# Design review of a minibinder against TusB

The target was the sulfurtransferase complex subunit TusB from a Gammaproteobacteria bacterium.

Target sequence: MSTLHTISKSPAKGLLSSCAPLLKQGDALMLLEDGVYYSYQNELDDLLAKGFEVYCLSEDLLARGPADKNLAESKLLDYEGFVDLCCEHDKLVNWF

Starting binder sequence: GNPIVIKLSKNKKERLRQVRKFFIELLESRLEAMKGDRRSPDHRRRLAEVKKDFEKKLKELDGN

Here is the predicted structure of the unmutated complex.
Amino acid sequence: MSTLHTISKSPAKGLLSSCAPLLKQGDALMLLEDGVYYSYQNELDDLLAKGFEVYCLSEDLLARGPADKNLAESKLLDYEGFVDLCCEHDKLVNWF
Amino acid sequence: GNPIVIKLSKNKKERLRQVRKFFIELLESRLEAMKGDRRSPDHRRRLAEVKKDFEKKLKELDGN
């Protein structure tokens, strides 16, 4: 039915370009670890415009510094929110 | 890279159990990958705290 995709590596690893073609209506993207650096990349703009939900682990973003450069387009979750998000989907696909 | 795929149970309690076990394993793997890296001691400490919290919550879910 629906899939939650997670990305834990920085944009330099290019995993979003592998992940994005697999996203279907009802799927979501969760960013954690160095993946939070996507929060200020224009690559997320296209996904958001297509209606995909994009989430970011807030503590990972804050730990990496200039949170004021966050585009505010991704929705922030703590770890328990991340667990709840995983449980809302039928499948997890984890890119690391 | 090839992603790791996990198909979740339709049962809500078992689904939560699967997710917490997945997080424990993921955090364990990441902590192991960081053992030779002394550049991020605060990050390593935080990941260990989260793993410990999820282990506690898994035990509570299982009624142990």
């Amino acid at each position: 039915m629906s899939t939650l995709h997670t990305i834990s590596k920085s944009p330099a690893k290019g995993l979003l370009s592998s992940c994005a073609p697999l996203l279907k209506q009802g799927d979501a993207l969760m960013l954690l670890e160095d993946g939070v650096y996507y929060s200020y990349q224009n690559e997320l703009d296209d996904l958001l415009a297509k209606g995909f939900e994009v989430y970011c682990l807030s503590e990972d973003l804050l730990a990496r510094g200039p949170a004021d450069k966050n585009l505010a387009e991704s929705k922030l979750l703590d770890y328990e929110g991340f667990v709840d998000l995983c449980c809302e989907h039928d499948k997890l696909v984890n890119w690391f | 890279g090839n992603p790791i795929v996990i198909k979740l149970s339709k049962n809500k309690k078992e689904r939560l159990r699967q997710v917490r076990k997945f997080f424990i394993e993921l955090l364990e793997s990441r902590l192991e990958a960081m053992k030779g890296d002394r550049r991020s001691p605060d990050h390593r400490r935080r990941l260990a705290e989260v793993k410990k919290d999820f282990e506690k919550k898994l035990k509570e879910l299982d009624g142990n």

All structures and effects here come from computing and comparing predicted complexes, not from measurement.

## The strand and its adjoining loop

With P3D and K7N, predicted affinity was about the same as for the starting design, which remained the reference. In the binder's strand, aspartate lay against target V93 and W95 as proline had, and position 7 only grazed target D90 and K91 with either side chain. Binder N2 gained a backbone hydrogen bond to target F96, without net benefit.

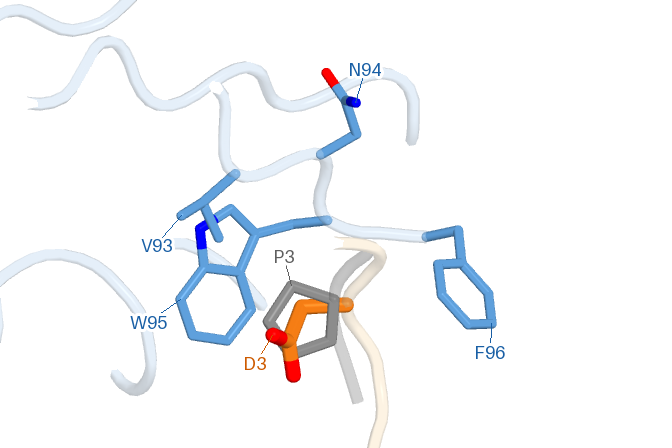
P3D beside target V93, N94, W95 and F96, with the old side chain gray, the new one orange and target residues blue. Dashes in these pictures mark polar contacts in a single prediction; the description keeps to bonds found in a majority of the models.

The variant with L8F and K57L was predicted to bind worse. In the binder's loop, phenylalanine kept leucine's contacts with target D90 and L92 and added C86 and K91. In the second helix, however, K57L removed a salt bridge to target E80. Either the lost charge pair or the bulkier loop residue could have been responsible.

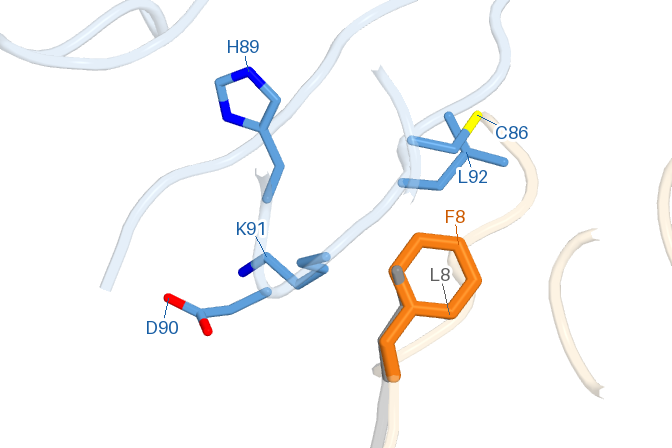
L8F among target C86, D90, K91 and L92.

## The two helices and the loop

R46N with F54I left predicted affinity essentially unchanged. Both mutations took contacts from the second helix: asparagine gave up the salt bridge to target E59, and isoleucine lost the ring's packing against target Y79 and V83. Those interactions appeared dispensable in this setting.

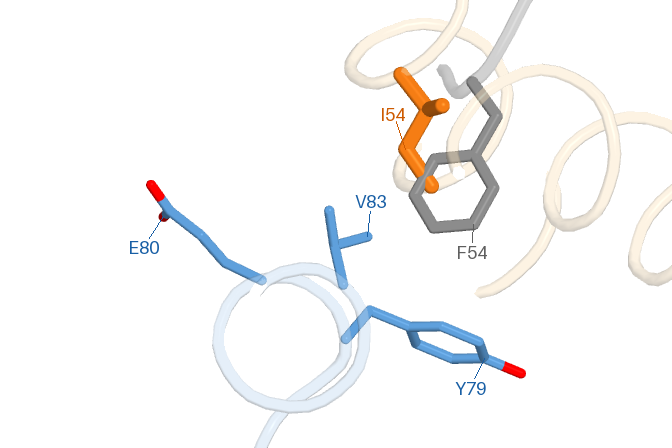
F54I near target Y79, E80 and V83.

For V19K with V50L, predicted affinity was far lower. Binder V19, in the first helix, had nestled against target V83, C86 and C87, while binder V50 had touched target Y79. The variant could not be placed reliably, so its contacts were unknown. Burying a charged lysine against a nonpolar patch was the likelier cause, although it was not tested alone.

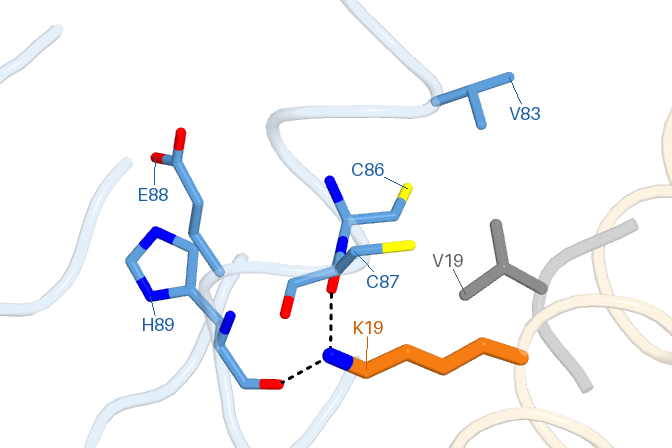
V19K facing target V83, C86 and C87.

Combining L8E and L47F also gave much lower predicted affinity, again with no dependable binding arrangement. Glutamate would put a negative charge beside target D90 and remove leucine's nonpolar contact with target L92. Binder L47 had only skimmed target E33 and Y79, and a larger ring there may have caused crowding.

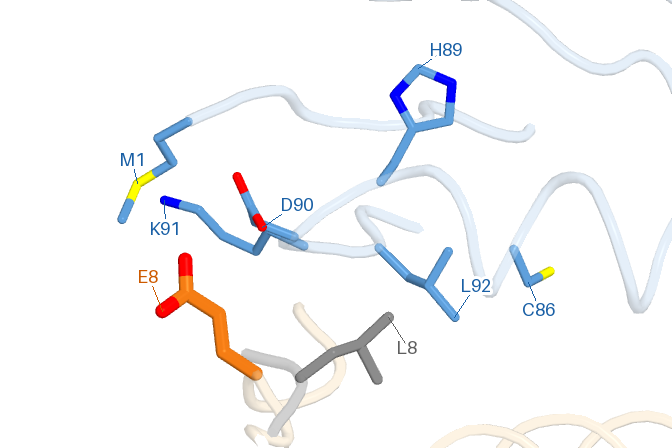
L8E near target D90, K91 and L92.

The pair L8H and V50M was predicted to bind worse. Histidine made hydrogen bonds to the backbone of target C86 and H89 but no longer packed against target L92. Methionine kept position 50 on target Y79, although binder F54 lost its contact with that ring. The new polar bonds apparently did not make up for the lost packing.

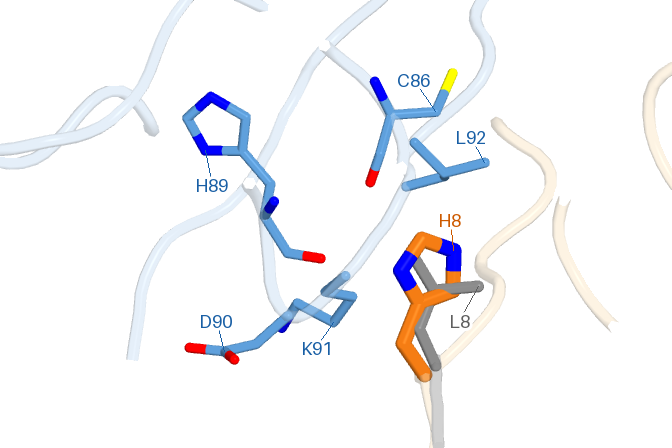
L8H with target C86, H89, D90 and L92.

V19I together with F54L lowered predicted affinity. Isoleucine met target V83, C86 and C87 as valine had, but binder R15 lost its hydrogen bond to the target C87 backbone. Binder L54 left target Y79 and scarcely reached V83. Since losing that packing had been tolerated in the F54I variant, a tight fit at position 19 was a plausible explanation.

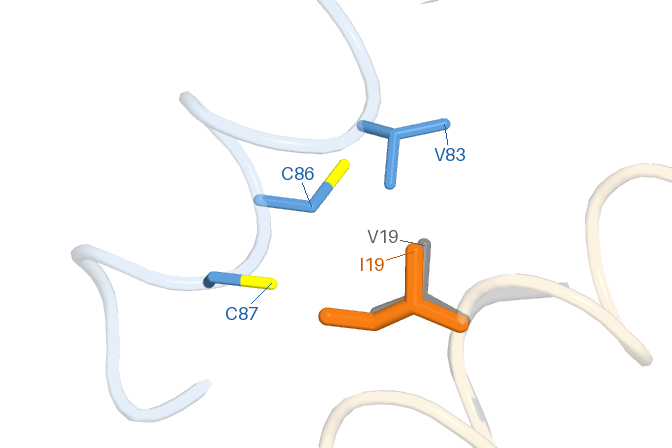
V19I against target V83, C86 and C87.

Predicted affinity was lower with L8I and R46Q. Isoleucine preserved the loop's backbone bond to target D90, while glutamine lost the salt bridge to target E59. Binder L16 also came away from target C87, and binder F22 from target N94. The R46N variant had shed the same bridge without penalty, which suggested that branching close to the backbone suited position 8 poorly.

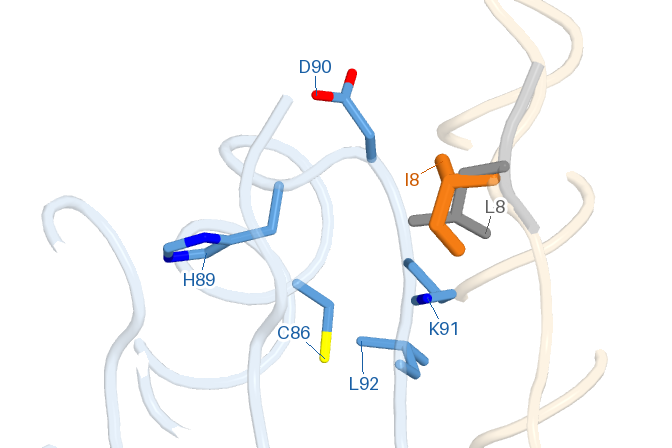
L8I beside target D90, K91 and L92.

When L8I was paired with R15P, the variant was predicted to bind worse than the reference. Binder R15 had formed a salt bridge with target D90 and hydrogen bonds to the backbone of target C87 and H89, around the end of a target helix. Proline could supply none of these. Binder I8 also lacked leucine's contact with target L92, so both mutations may have contributed.

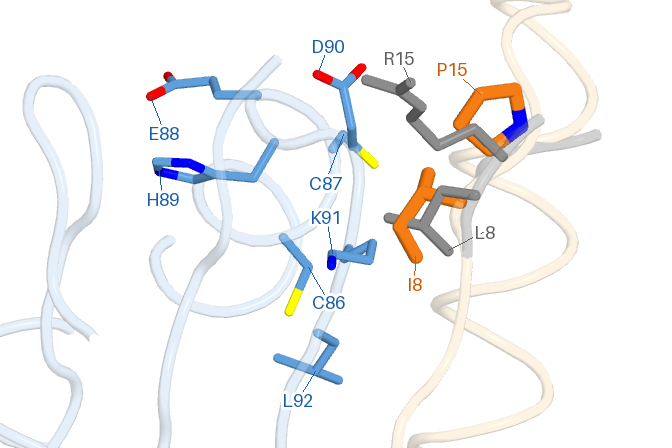
L8I and R15P around target C87, H89, D90 and L92.

R30M and V50I made no appreciable difference to predicted affinity. Methionine, in the first helix, still rested on target E33 but lost arginine's salt bridge to it and a hydrogen bond to target S8. Isoleucine maintained the contact with target Y79. The polar interactions at position 30 therefore seemed to add little.

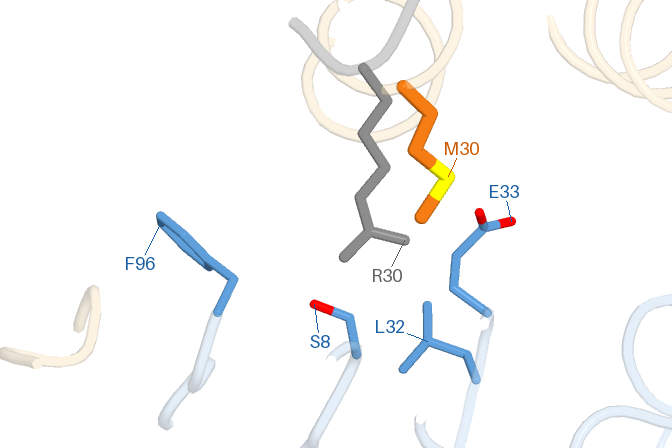
R30M near target S8, L32 and E33.

A variant carrying F23K and R46A had lower predicted affinity. Binder F23 had lain against target F82 and C86, and lysine retained only the F82 contact. Alanine no longer reached target E59. Given the earlier tolerance of R46N, a charge on the first helix's nonpolar face was the more likely problem.

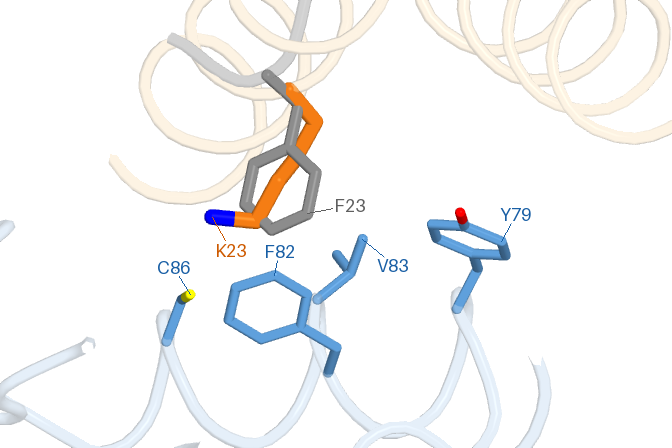
F23K facing target Y79, F82, V83 and C86.

With F23Y and L47Q, the binder was predicted to bind far worse. It shifted on the target, with tyrosine meeting target Y79 in place of F82 and C86, and glutamine finding no stable partner. Binder R15 lost its salt bridge to target D90, and binder L16 and V19 left target C87. The added hydroxyl may have fitted the nonpolar patch poorly, or glutamine may have unsettled the binder's helices.

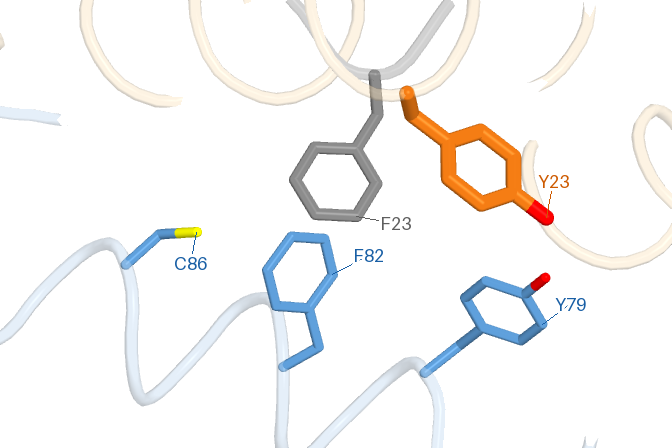
F23Y beside target Y79, F82 and C86.

## The strand along the target's C-terminus

The variant combining P3V and I4T was predicted to bind better, and it became the reference. Valine touched target W95, though no longer V93. Threonine kept the backbone pairing with target N94 and the packing against F96, and it also hydrogen-bonded to N94 through its side chain. Binder N2 gained a backbone bond and packing with target F96, and binder I6 settled against target L92.

Valine and threonine both suit an extended strand, so more regular pairing was a reasonable explanation. Neither mutation was isolated, and the extra backbone bond had also appeared in the P3D variant without a gain.

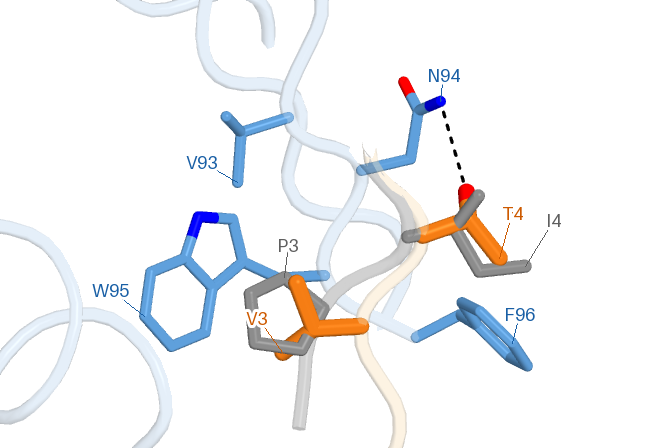
P3V and I4T along target V93, N94, W95 and F96.

## The helix faces around target Y79 and E33

Against this new reference, L27V with L47V gave lower predicted affinity. Both valines, one in each helix, still touched target Y79 as the leucines had, so the local contacts did not explain the result. Farther away, binder T4 lost its side-chain bond to target N94 and its packing with F96. The shorter side chains may have changed how the helices sat together.

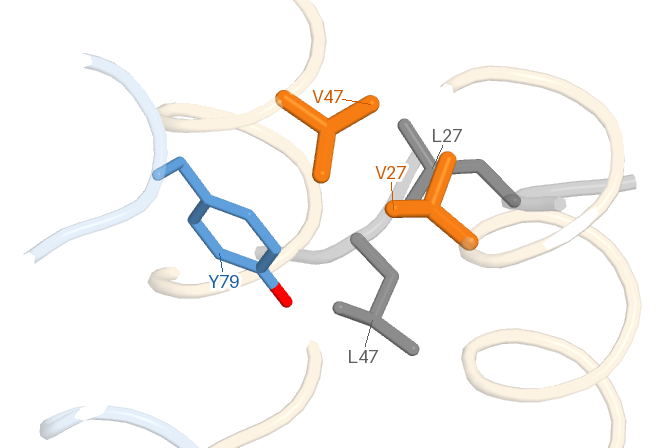
L27V and L47V beside target Y79.

L26I with L47V was predicted to bind much worse. Binder position 26 moved from target L32 to N94, and position 47 lost hold of target Y79. In the binder's strand, T4 and I6 lost side-chain contacts with the target. This variant and the previous one cast suspicion on their shared L47V, while the larger drop here suggested an added cost from L26I.

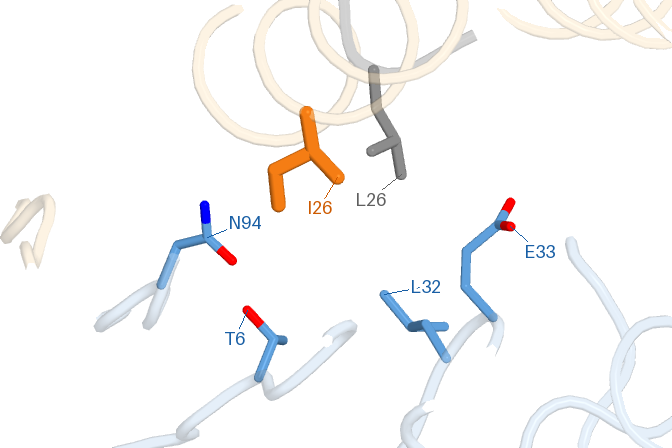
L26I among target T6, L32, E33 and N94.

F23V and S40M raised predicted affinity, and both were carried forward in the reference. Valine kept contact with target Y79 and F82 but gave up V83 and C86, while neighbouring binder F22 gained contact with target F82. Methionine, in a binder loop, only brushed target A63, where serine had made no lasting contact. A smaller nonpolar residue at position 23 may have let the helix sit more comfortably, although a contribution from S40M could not be excluded.

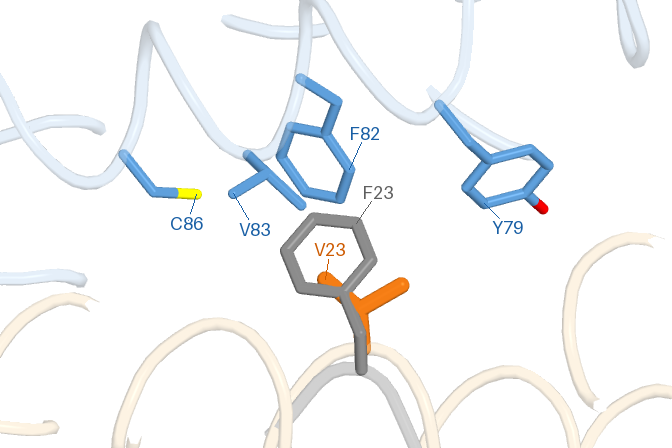
F23V facing target Y79, F82, V83 and C86.

Adding N2G and R30E produced no clear change in predicted affinity, so the reference stood. Glycine kept the backbone bond to target F96. Glutamate lost arginine's salt bridges to target E33 and D60 and its hydrogen bond to target Y79, and it placed a like charge beside E33. Binder T4 and I6 also lost side-chain contacts. The contacts did not explain why so much was tolerated.

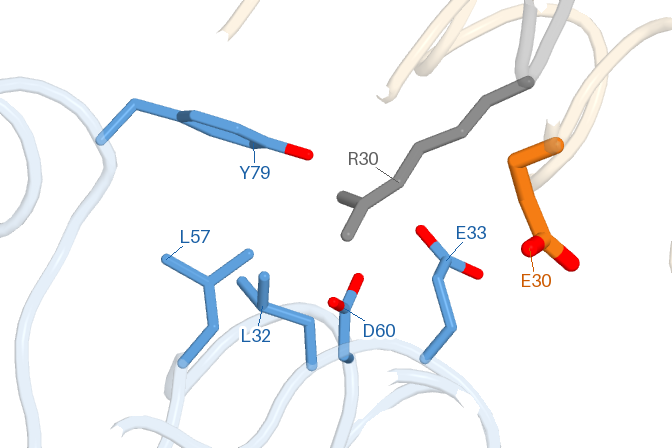
R30E near target E33, D60 and Y79.

## The two ends of the target's last strand

For R15L with L27M, predicted affinity was lower than for the reference. Binder L15 still touched target C87 but could form neither the salt bridge to target D90 nor the hydrogen bonds to the backbone of target C87 and H89. Methionine preserved the contact with target Y79. As with R15P, the loss of arginine's polar network was the likely cause, and a regained salt bridge between binder R20 and target E80 did not compensate.

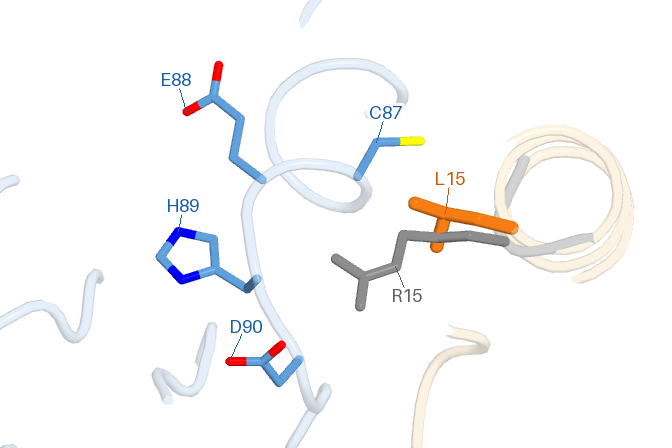
R15L beside target C87, E88, H89 and D90.

The variant with N2G and V3I was predicted to bind about as well as the reference and was not adopted. Glycine lost asparagine's packing against target F96 but kept the backbone bond, and isoleucine lay on target W95 as valine had. This end of the strand seemed to tolerate different side chains while its backbone stayed paired.

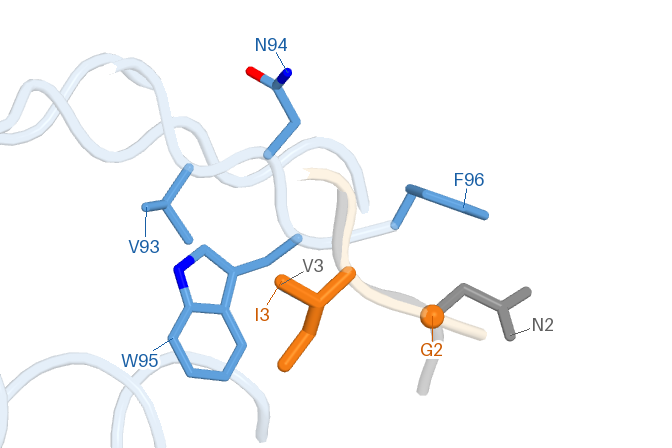
N2G and V3I along target V93, N94, W95 and F96.

## The whole interface

The best design carried P3V, I4T, F23V and S40M. It was predicted to bind far better than the starting design, and its interface was modelled with confidence.

Final binder sequence: GNVTVIKLSKNKKERLRQVRKFVIELLESRLEAMKGDRRMPDHRRRLAEVKKDFEKKLKELDGN

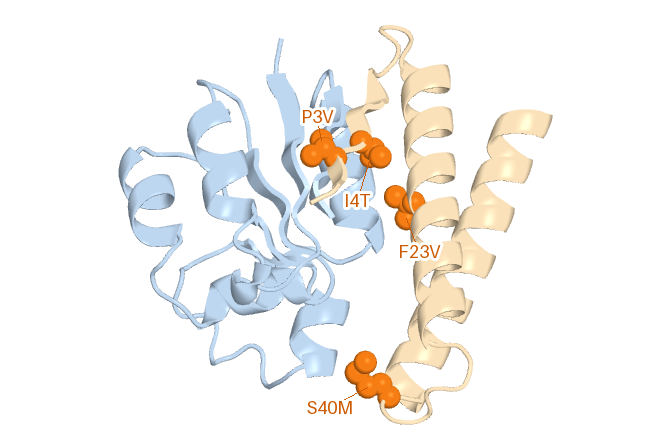
The final complex, with the target pale blue, the binder pale orange and side chains that differ from the start as orange spheres.

The predictions favored a binder strand and loop whose backbone paired with target F96, N94, L92 and D90 through positions 2, 4, 6 and 8. Because mutations always came in pairs, the side-chain preferences remain inferences. Valine or isoleucine suited binder position 3, alongside threonine at 4. Leucine was preferred at 8, where every variant with a replacement fared worse. Arginine was preferred at 15, where it tied target D90 to the backbone at the end of the target helix.

Over the target patch of Y79, F82, V83, C86 and C87, the predictions favored closely fitting nonpolar residues: valine at binder positions 19 and 23, and leucine at 27 and 47, with another leucine nearby at 26. The salt bridges from binder R30 and R46 appeared negotiable, whereas the one from binder K57 to target E80 may be worth keeping. The predictions argued against charge or extra bulk at binder position 19, a charged or hydroxyl-bearing residue at 23, valine or isoleucine in place of the interface leucines, and loss of the arginine at 15.